# Abasic Site Processing Protein: Working Through a Minibinder Interface

The target is the abasic site processing protein from *Rhizobium hidalgonense*.

Target sequence: MPWGPVFNFRSEGRDFSDSQRCLVLASAFFEFTGKRYPKAKHRFTLTDSPMMAIAGLWRDGNGNQPPSFTMVTTRPGPVVARIHDRQVVVLAPRRLADWIYLSGPKSDVLAPLPASSLRVDQVRSGSD

Starting binder sequence: QSLYELEKGFVFPVRNKNNPEEEVYVLPGPRKDARDKLSEKQRKALEKVTELASSGKFTFESLQ

In silico complex, binder last:
């Protein structure tokens, strides 16, 4: 898939010094629960902002493939942990440049935001 | 001032196929072959997004 999400880029043990970083600007991220289709769909939003900046990595396209991106994940904070065992890295506003330039401590830049920063809403019921 | 309008060559909307009513914008960072430097347009875009994120004005409207 040249466009669209590639969600599974785990941050643990990774050195991003040879990567191409990006910001992914979105109103929400989603996770799913349940064993049977359709699965329950959960929408995660910031409490104090309509949009979030997610740590991403990108690659140029070529003559036959458009450019692409993926989102970096980490261990989940308390809100996401009830739903899924990974969480996309939502960056604190003061850390956007630190991600782009790799100029801050990785553990601080990629840390989950405090639990009070996220809200979860189930937007589709699952069959389970 | 719209971030999308400022960023035609550097920020692009991407339709989220899992949630098609939401658009996603991508702000690329430095290319590997650019010695970790951003262009002036990229630097201004990063500064603008940081201001929006810090001020509570971080909306799709402010990116237009």
């Amino acid at each position: 898939m040249p466009w669209g999400p590639v969600f599974n880029f785990r941050s643990e043990g990774r050195d991003f010094s040879d990567s191409q970083r990006c910001l992914v600007l979105a109103s929400a991220f989603f996770e799913f629960t349940g064993k049977r289709y359709p699965k329950a769909k959960h929408r995660f939003t910031l409490t104090d902002s309509p949009m979030m900046a997610i740590a991403g990595l990108w690659r140029d396209g070529n003559g036959n493939q458009p450019p692409s991106f993926t989102m970096v994940t980490t261990r989940p904070g308390p809100v996401v942990a009830r739903i899924h065992d990974r969480q996309v890295v939502v960056l604190a506003p003061r850390r956007l440049a630190d991600w782009i330039y790799l100029s801050g401590p990785k553990s601080d830049v990629l840390a989950p935001l405090p639990a009070s920063s996220l809200r979860v809403d189930q937007v589709r019921s699952g069959s389970d | 001032q719209s971030l999308y309008e400022l960023e035609k060559g550097f920020v692009f909307p991407v339709r989220n196929k899992n949630n098609p009513e939401e658009e996603v914008y991508v702000l690329p960072g430095p290319r590997k072959d650019a010695r970790d430097k951003l262009s002036e347009k990229q630097r201004k875009a990063l500064e603008k997004v940081t201001e929006l994120a810090s001020s509570g004005k971080f909306t799709f409207e402010s990116l237009q």

Every structure and every verdict on binding below is computed; none comes from a laboratory measurement.

## The pairing strand and its neighboring loops

What happens when the binder takes Leu27Phe in its strand and Arg31Leu in the loop just after it? Leu27 pairs backbone to backbone with target Leu23, while Arg31 packs against target Trp58 and forms a salt bridge with target Asp60.

Computed binding goes down sharply, so the baseline stays as it is. The model settles on no reliable pose, which leaves no new contacts to read. One likely factor is that leucine can neither pair with Asp60's charge nor hydrogen-bond to it through its side chain, though this step cannot separate the two swaps.

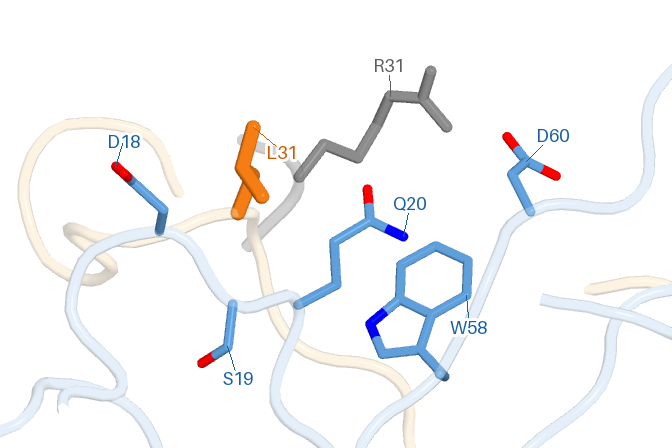
Arg31Leu in close-up, with the old side chain gray, the new one orange and target residues, including Trp58 and Asp60, blue. Dashes in these pictures mark polar contacts in a single prediction; the text goes by what most predictions agree on, which may be fewer bonds.

Next, how does the baseline respond to Leu46Phe in the helix and Leu63Tyr near the chain's end? Leu46 packs on target Leu96, Ala97 and Ile100; Leu63 packs on target Leu25 and Met51.

The double swap underperforms in silico, and the baseline is kept. Phe46 now reaches target Leu23 and Ile100 but gives up Leu96 and Ala97, and Tyr63 holds no lasting contact with the target. Perhaps the larger aromatic side chains fit less well where leucines sat.

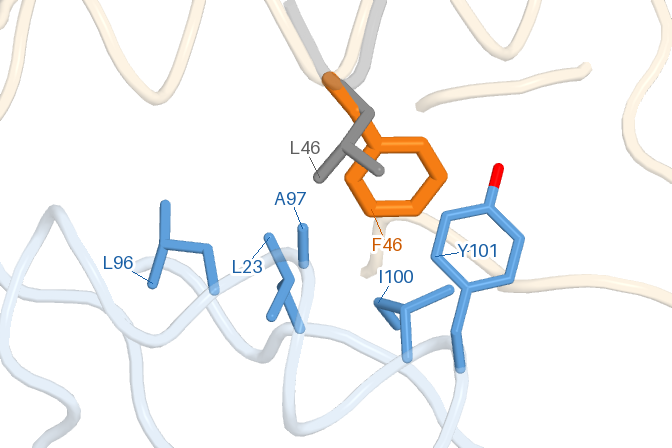
Leu46Phe in close-up, with target Leu23, Leu96, Ala97, Ile100 and Tyr101.

Does the loop need its charges? This step makes Lys32Leu and Asp36Ala. Lys32 packs on target Asp18 and Gln20, and its backbone hydrogen-bonds to Gln20. Asp36 only grazes target Arg21 and Tyr101.

Predicted affinity is essentially unchanged, and the baseline carries on without the swaps. Leu32 keeps all of Lys32's contacts, Ala36 still grazes Tyr101, and binder Lys17 picks up target Gly4. The charge on Lys32 seems to matter little, since its contacts survive without it.

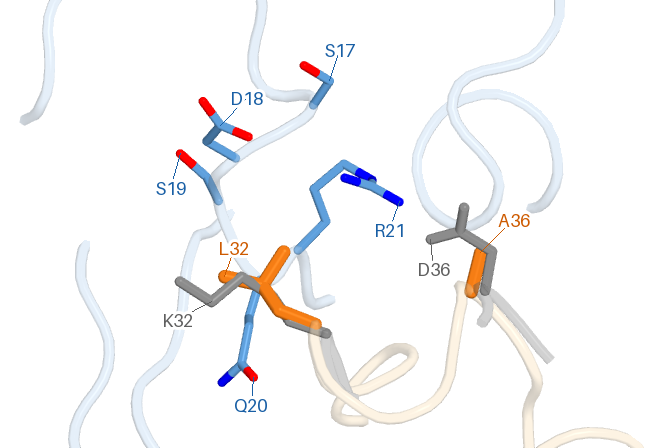
Lys32Leu and Asp36Ala in close-up, with target Asp18, Gln20 and Arg21 among the residues drawn.

What do Glu22Tyr and Tyr25Asn do together? Glu22 hydrogen-bonds to target Ser27, packs on target Phe30 and forms a salt bridge with target Arg43. Tyr25, in the strand, pairs backbone to backbone with target Leu25 and packs on it.

The model rates this version less likely to bind, so the baseline does not move. Asn25 retains both contacts with Leu25, but Tyr22 has no stable partner, the pose shifts, and binder Asn19 loses Phe30. A plausible reason is that tyrosine brings no negative charge to answer Arg43.

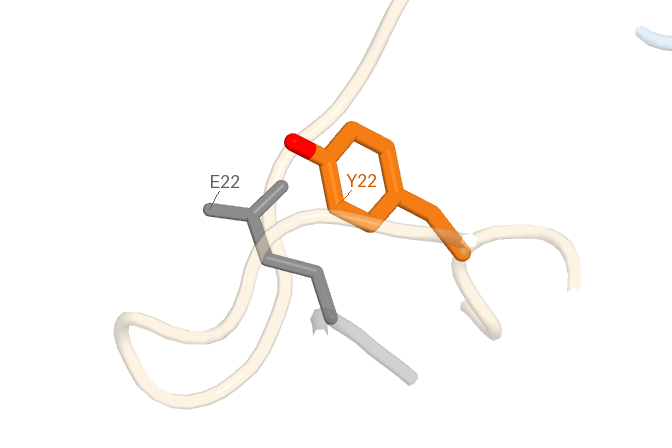
Glu22Tyr in close-up, the old binder laid onto the new pose; no target residue is close enough to be drawn.

## The outer loop and the face of the helix

Can two new acids find a use? The swaps are Arg15Glu in a loop and Ser54Glu in the helix. Arg15 has no steady target contact, and Ser54 only skims target Pro93.

Computed binding holds level, and neither swap is carried forward. Glu54 now packs on Pro93, Glu15 lightly meets target Pro2 and Trp3, and binder Val26 gains Trp3. Proline offers no opposite charge, which may be why the added acid at position 54 brings no visible benefit.

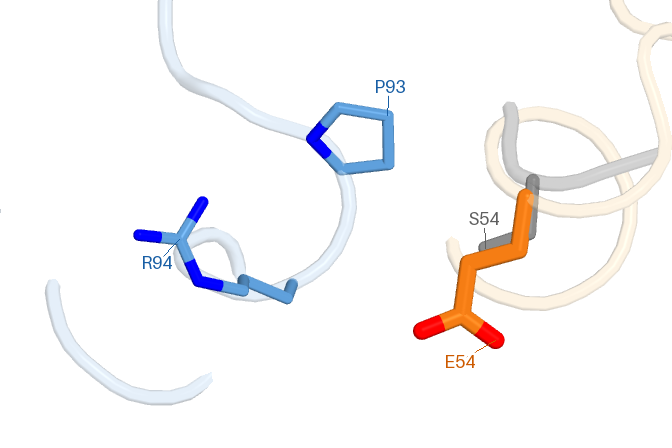
Ser54Glu in close-up, with target Pro93 and Arg94.

How much can two small changes matter? Asn16Gly alters a loop residue with no steady target contact, and Ala53Ser alters a helix residue that packs on target Pro93.

The pair is predicted to destabilize the complex, leaving the baseline in place. Yet Gly16 is as free of contacts as Asn16 was, and Ser53 still packs on Pro93. The contacts do not explain the result.

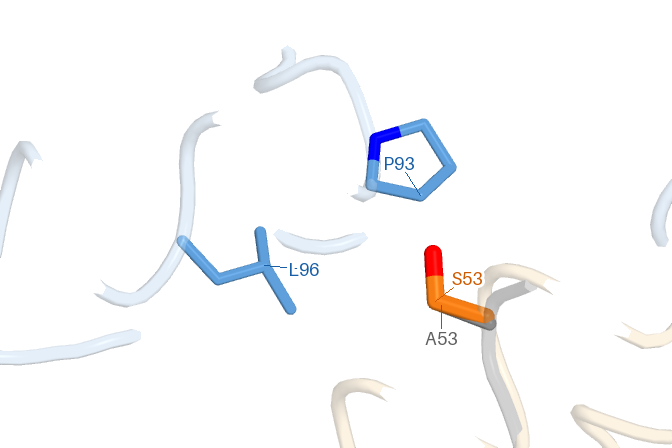
Ala53Ser in close-up, with target Pro93 and Leu96.

What follows from Asn19Trp in the loop and Leu27Lys in the strand? Asn19 packs on target Phe30, and Leu27 supplies the backbone pairing with target Leu23.

Predicted affinity decreases by a wide margin, and the baseline remains. Neither Trp19 nor Lys27 keeps a steady target contact, the pose shifts, and binder Val14 loses target Phe69. A charged lysine may be a poor neighbor for the hydrophobic Leu23, but the two swaps came together and the blame cannot be divided.

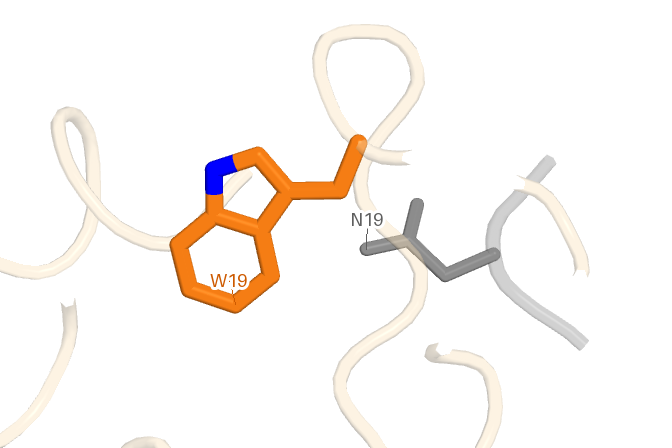
Asn19Trp in close-up, the old binder laid onto the new pose; no target residue is close enough to be drawn.

## The strand, the helix and the chain's end

Leu27Phe returns, now beside Phe60Thr. What does the new pairing do? Leu27 still pairs with target Leu23, and Phe60, in the closing loop, packs on target Met51.

In silico, the result is a draw with the baseline, which stays. Phe27 keeps the backbone pairing and also packs on Leu23 and target Ile100. Thr60 scarcely meets Met51, Val26 gains Trp3, and Leu46 loses Leu96. Phenylalanine's added hydrophobic contact may offset what the smaller threonine gives up.

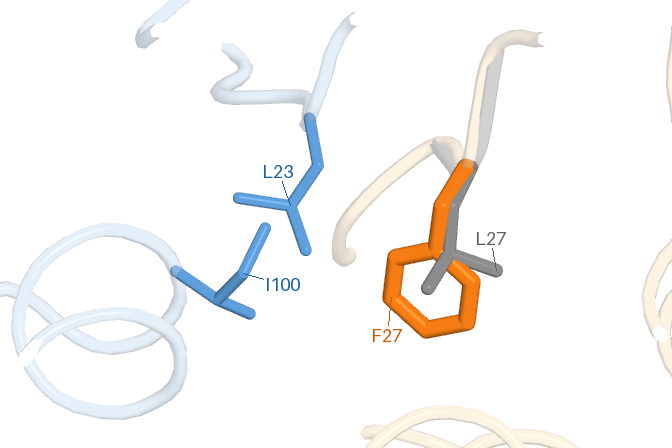
Leu27Phe in close-up, with target Leu23 and Ile100.

Could a large side chain in the helix make up for a trimmed loop? The swaps are Lys32Ala and Thr50Phe. Lys32 has its contacts with target Asp18 and Gln20; Thr50 just brushes target Pro93 and Leu96.

Modelled binding comes out about even, so the baseline is retained. Ala32 keeps its packing and backbone hydrogen bond to Gln20 but loses Asp18. Phe50 packs on target Leu96, Ala97, Ile100 and Tyr101, while Leu46 loses Leu96 and Ala97. Binder Phe58 trades target Leu25 for target Ala53, and Val26 gains Trp3. The large aromatic ring may be largely replacing contacts that Leu46 already made.

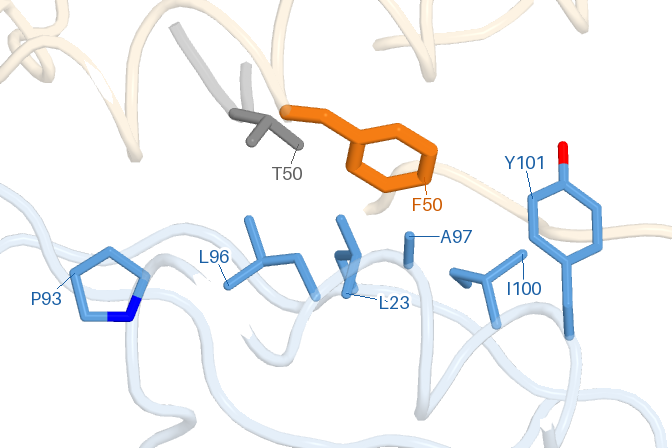
Thr50Phe in close-up, with target Leu96, Ala97, Ile100 and Tyr101 among the residues drawn.

What if Val24Met in the strand is joined by Phe58Asn in the closing loop? The binder's Val24 packs on the target's own Val24. Phe58 packs on target Leu25, Met51 and Met52 and pairs backbone to backbone with Met51.

The computed outcome is close to parity, and the baseline continues. Met24 moves to target Phe69, whereas Asn58 only nears Pro50 and Thr59 loses that proline. Binder Phe60 gains target Leu25 and Ala26. These new hydrophobic contacts may compensate for the small, polar asparagine.

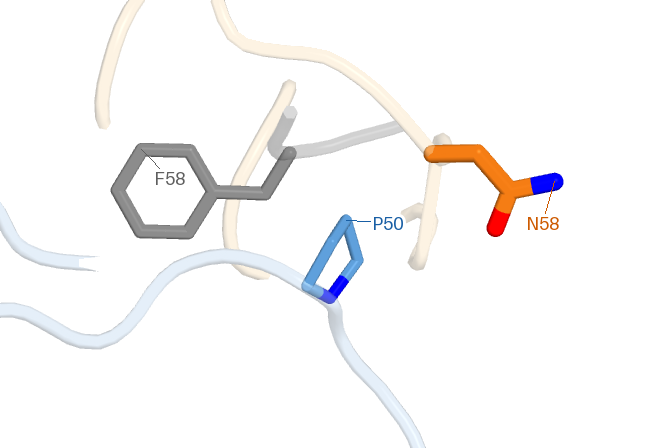
Phe58Asn in close-up, the old binder laid onto the new pose, with target Pro50.

Is there room for a side chain where the binder has none? This step combines Gly29Gln with Phe60Val. Gly29 pairs backbone to backbone with target Arg21, and Phe60 packs on target Met51.

This version is far less likely to bind, by the model, and the baseline stands. Gln29 keeps its pairing, packs on Arg21 and Ile100, and gains a backbone hydrogen bond to Trp58; Val26 and Pro28 gain Trp3. But Lys32 loses every listed contact with Asp18 and Gln20, and Val60 only touches Met51 lightly. Glutamine's bulk may disturb the nearby loop, though Phe60Val was changed too.

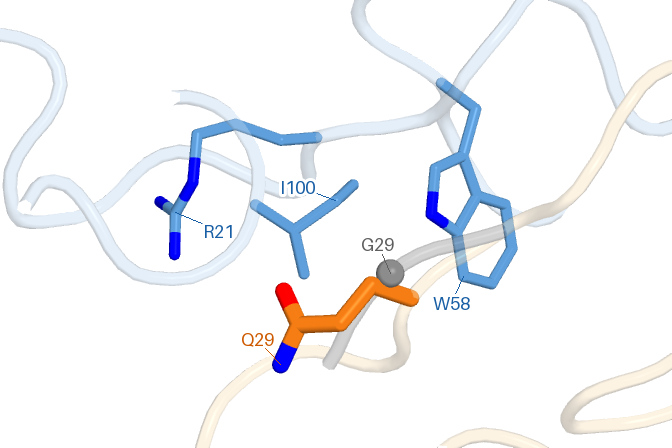
Gly29Gln in close-up, with target Arg21, Trp58 and Ile100.

Next come Arg31Asn and Ala53Gln. Can shorter and longer polar side chains serve here? Arg31 has its packing on target Trp58 and its salt bridge with Asp60; Ala53 packs on target Pro93.

The combination is predicted to destabilize the complex, and the baseline is unchanged. Asn31 keeps Trp58 but not Asp60. Gln53 keeps Pro93 and hydrogen-bonds to the backbone of target Leu91, while binder Glu21 gains a salt bridge with target Lys41. The lost charge pairing with Asp60 may outweigh these gains, although Ala53Gln could also contribute.

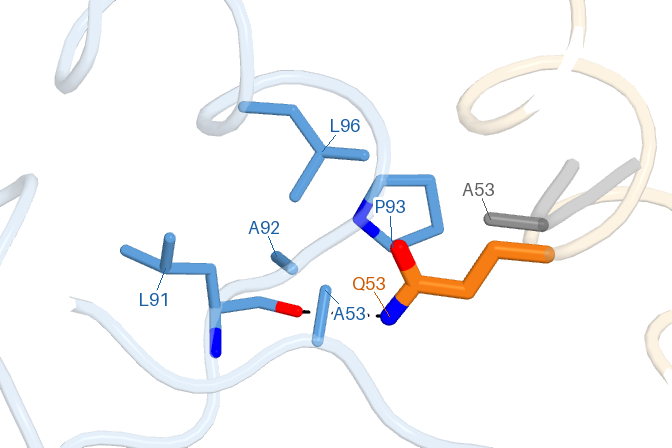
Ala53Gln in close-up, with target Leu91, Pro93 and Leu96 among the residues drawn.

What happens with Lys32Phe in the loop and Leu46Gln in the helix? Lys32 touches target Asp18 and Gln20, and Leu46 sits against target Leu96, Ala97 and Ile100.

Computed binding falls steeply, and the baseline is kept. Phe32 preserves all of Lys32's contacts, but Gln46 merely grazes Tyr101. The pose shifts, costing Phe58 its backbone pairing with Met51 and Thr59 its packing on Pro50. Polar glutamine probably suits this hydrophobic patch poorly.

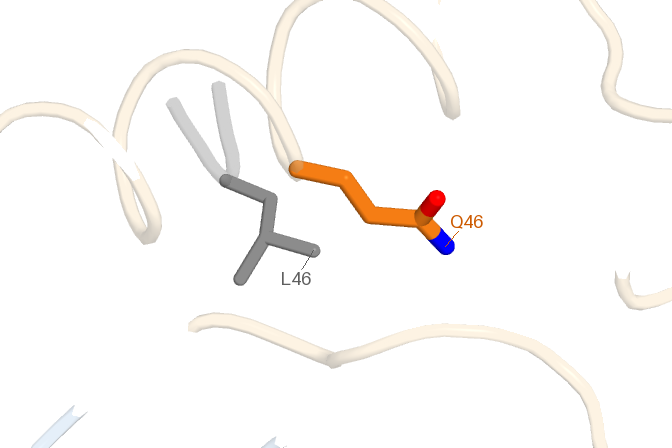
Leu46Gln in close-up, the old binder laid onto the new pose; no target residue is close enough to be drawn.

## The loops flanking the strand and the closing loop

How does the interface change with Glu21Leu before the strand and Asp36Asn after it? Glu21 has no steady target contact, and Asp36 barely meets target Arg21 and Tyr101.

The double swap outperforms the baseline in silico and becomes the new baseline. Leu21 packs on target Ala26, Phe29, Phe69 and Met71. Asn36 hydrogen-bonds to Arg21 and to the backbone of Tyr101, and packs on Tyr101. Binder Pro20 and Glu22 gain backbone pairing with target Phe30 and Ser27, while Asn19 loses Phe30. Leucine plausibly suits its hydrophobic surroundings better than a charged glutamate, but the two swaps' shares remain unknown.

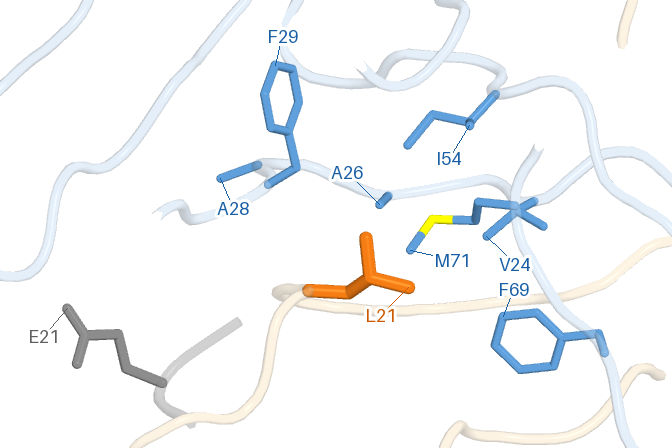
Glu21Leu in close-up, the old binder laid onto the new pose, with target Ala26, Phe29, Phe69 and Met71 among the residues drawn.

On this new baseline, what do Tyr25Phe and Phe58Met do? Tyr25 pairs with and packs on target Leu25. Phe58 packs on target Leu25, Met51 and Met52, and pairs with Met51 through its backbone.

Predicted affinity increases, and both swaps enter the baseline. Phe25 and Met58 keep exactly the contacts listed for their predecessors, so the contacts do not explain the gain or show which swap matters more.

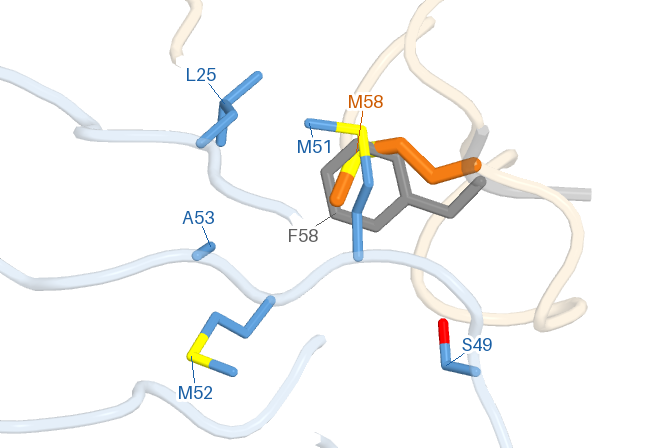
Phe58Met in close-up, with target Leu25, Met51 and Met52 among the residues drawn.

Can residues at the margins add anything? Leu3Phe changes a loop residue without steady target contact, and Gly56Ser one that lightly meets target Asp48, Ser49 and Pro50.

Computed binding stays roughly where it was, as does the baseline. Phe3 packs on target Pro67; Ser56 hydrogen-bonds to the backbone of Asp48 and to Ser49, and packs on Ser49. Why these extra contacts bring no clear gain is not evident from the pose.

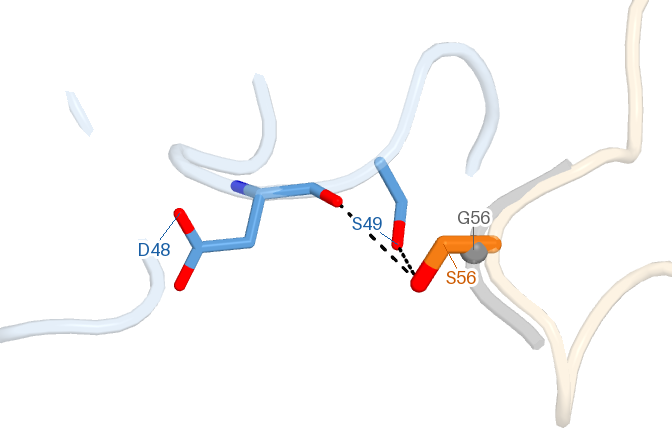
Gly56Ser in close-up, with target Asp48 and Ser49.

How closely can a side chain be imitated? The swaps are Arg31Lys and Met58Leu. Arg31 still packs on Trp58 and bridges to Asp60; Met58 packs on Leu25, Met51 and Met52, with backbone pairing to Met51.

The model finds little to choose between the versions, and the baseline stays. Lys31 reproduces both of arginine's contacts, as its positive charge would suggest. Leu58 keeps Met51 and the pairing but loses Leu25 and Met52.

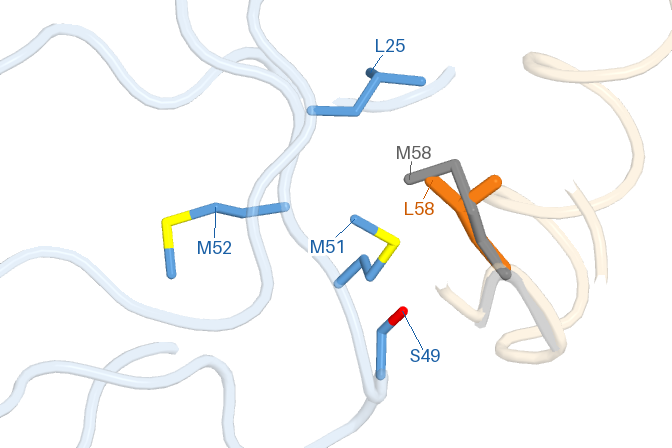
Met58Leu in close-up, with target Leu25, Met51 and Met52 among the residues drawn.

What do Phe12Tyr and Arg31Gln change? Phe12 packs on target Trp3, and Arg31 has its contacts with Trp58 and Asp60.

Predicted binding is again near level, and the baseline is not replaced. Tyr12 packs on Trp3, Pro67 and Phe69 and hydrogen-bonds to the backbone of Pro67. Gln31 keeps Trp58 and hydrogen-bonds to Asp60. Binder Arg15 gains Trp3, while Glu22 gains packing on Ser27 but loses hydrogen bonds to it. Glutamine's polar side chain may partly stand in for arginine's charge.

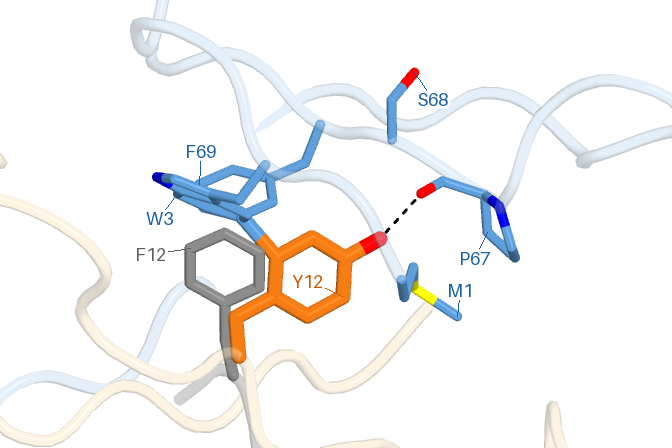
Phe12Tyr in close-up, with target Trp3, Pro67 and Phe69 among the residues drawn.

The best design overall is therefore the start plus Glu21Leu, Asp36Asn, Tyr25Phe and Phe58Met.

Final binder sequence: QSLYELEKGFVFPVRNKNNPLEEVFVLPGPRKDARNKLSEKQRKALEKVTELASSGKMTFESLQ

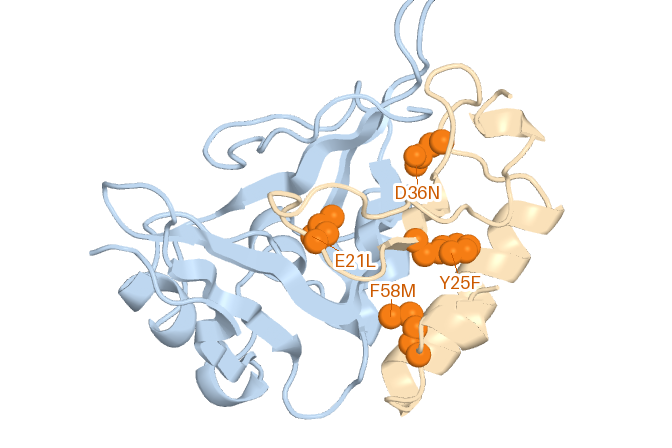
The whole final complex, target pale blue and binder pale orange, with the side chains that differ from the start as orange spheres.

## What this target wants from a binder

The predictions favor a strand, binder residues 25 to 29, that pairs with target Leu25, Leu23 and Arg21. Position 27 looks best kept hydrophobic: phenylalanine holds level in one pair and fails in another, while lysine appears only in a poor one. Phenylalanine at 25 belongs to an improved pair. Glycine is the safer choice at 29, though its one replacement was not tested alone.

Around the strand, the model favors leucine at 21, facing a hydrophobic patch, and asparagine at 36, near Arg21 and Tyr101, though the two arrived together. Glutamate at 22 suits Arg43. Position 31 should be able to reach Asp60: arginine, lysine and glutamine all fare similarly, whereas leucine and asparagine appear in weaker pairs. Position 32 is more forgiving, with leucine and alanine both tolerated.

On the helix, leucine at 46 fits the patch of Leu96, Ala97 and Ile100; both phenylalanine and glutamine come with losses. Alanine at 53 also looks worth keeping, since serine and glutamine each appear in weaker pairs. In the closing loop, methionine at 58 belongs to the best design, and leucine does about as well.

What to avoid, with the caution that paired swaps demand, is a polar side chain at 46, a lysine at 27 and the loss of a partner for Asp60. Extra contacts at the margins are no promise of stronger predicted binding.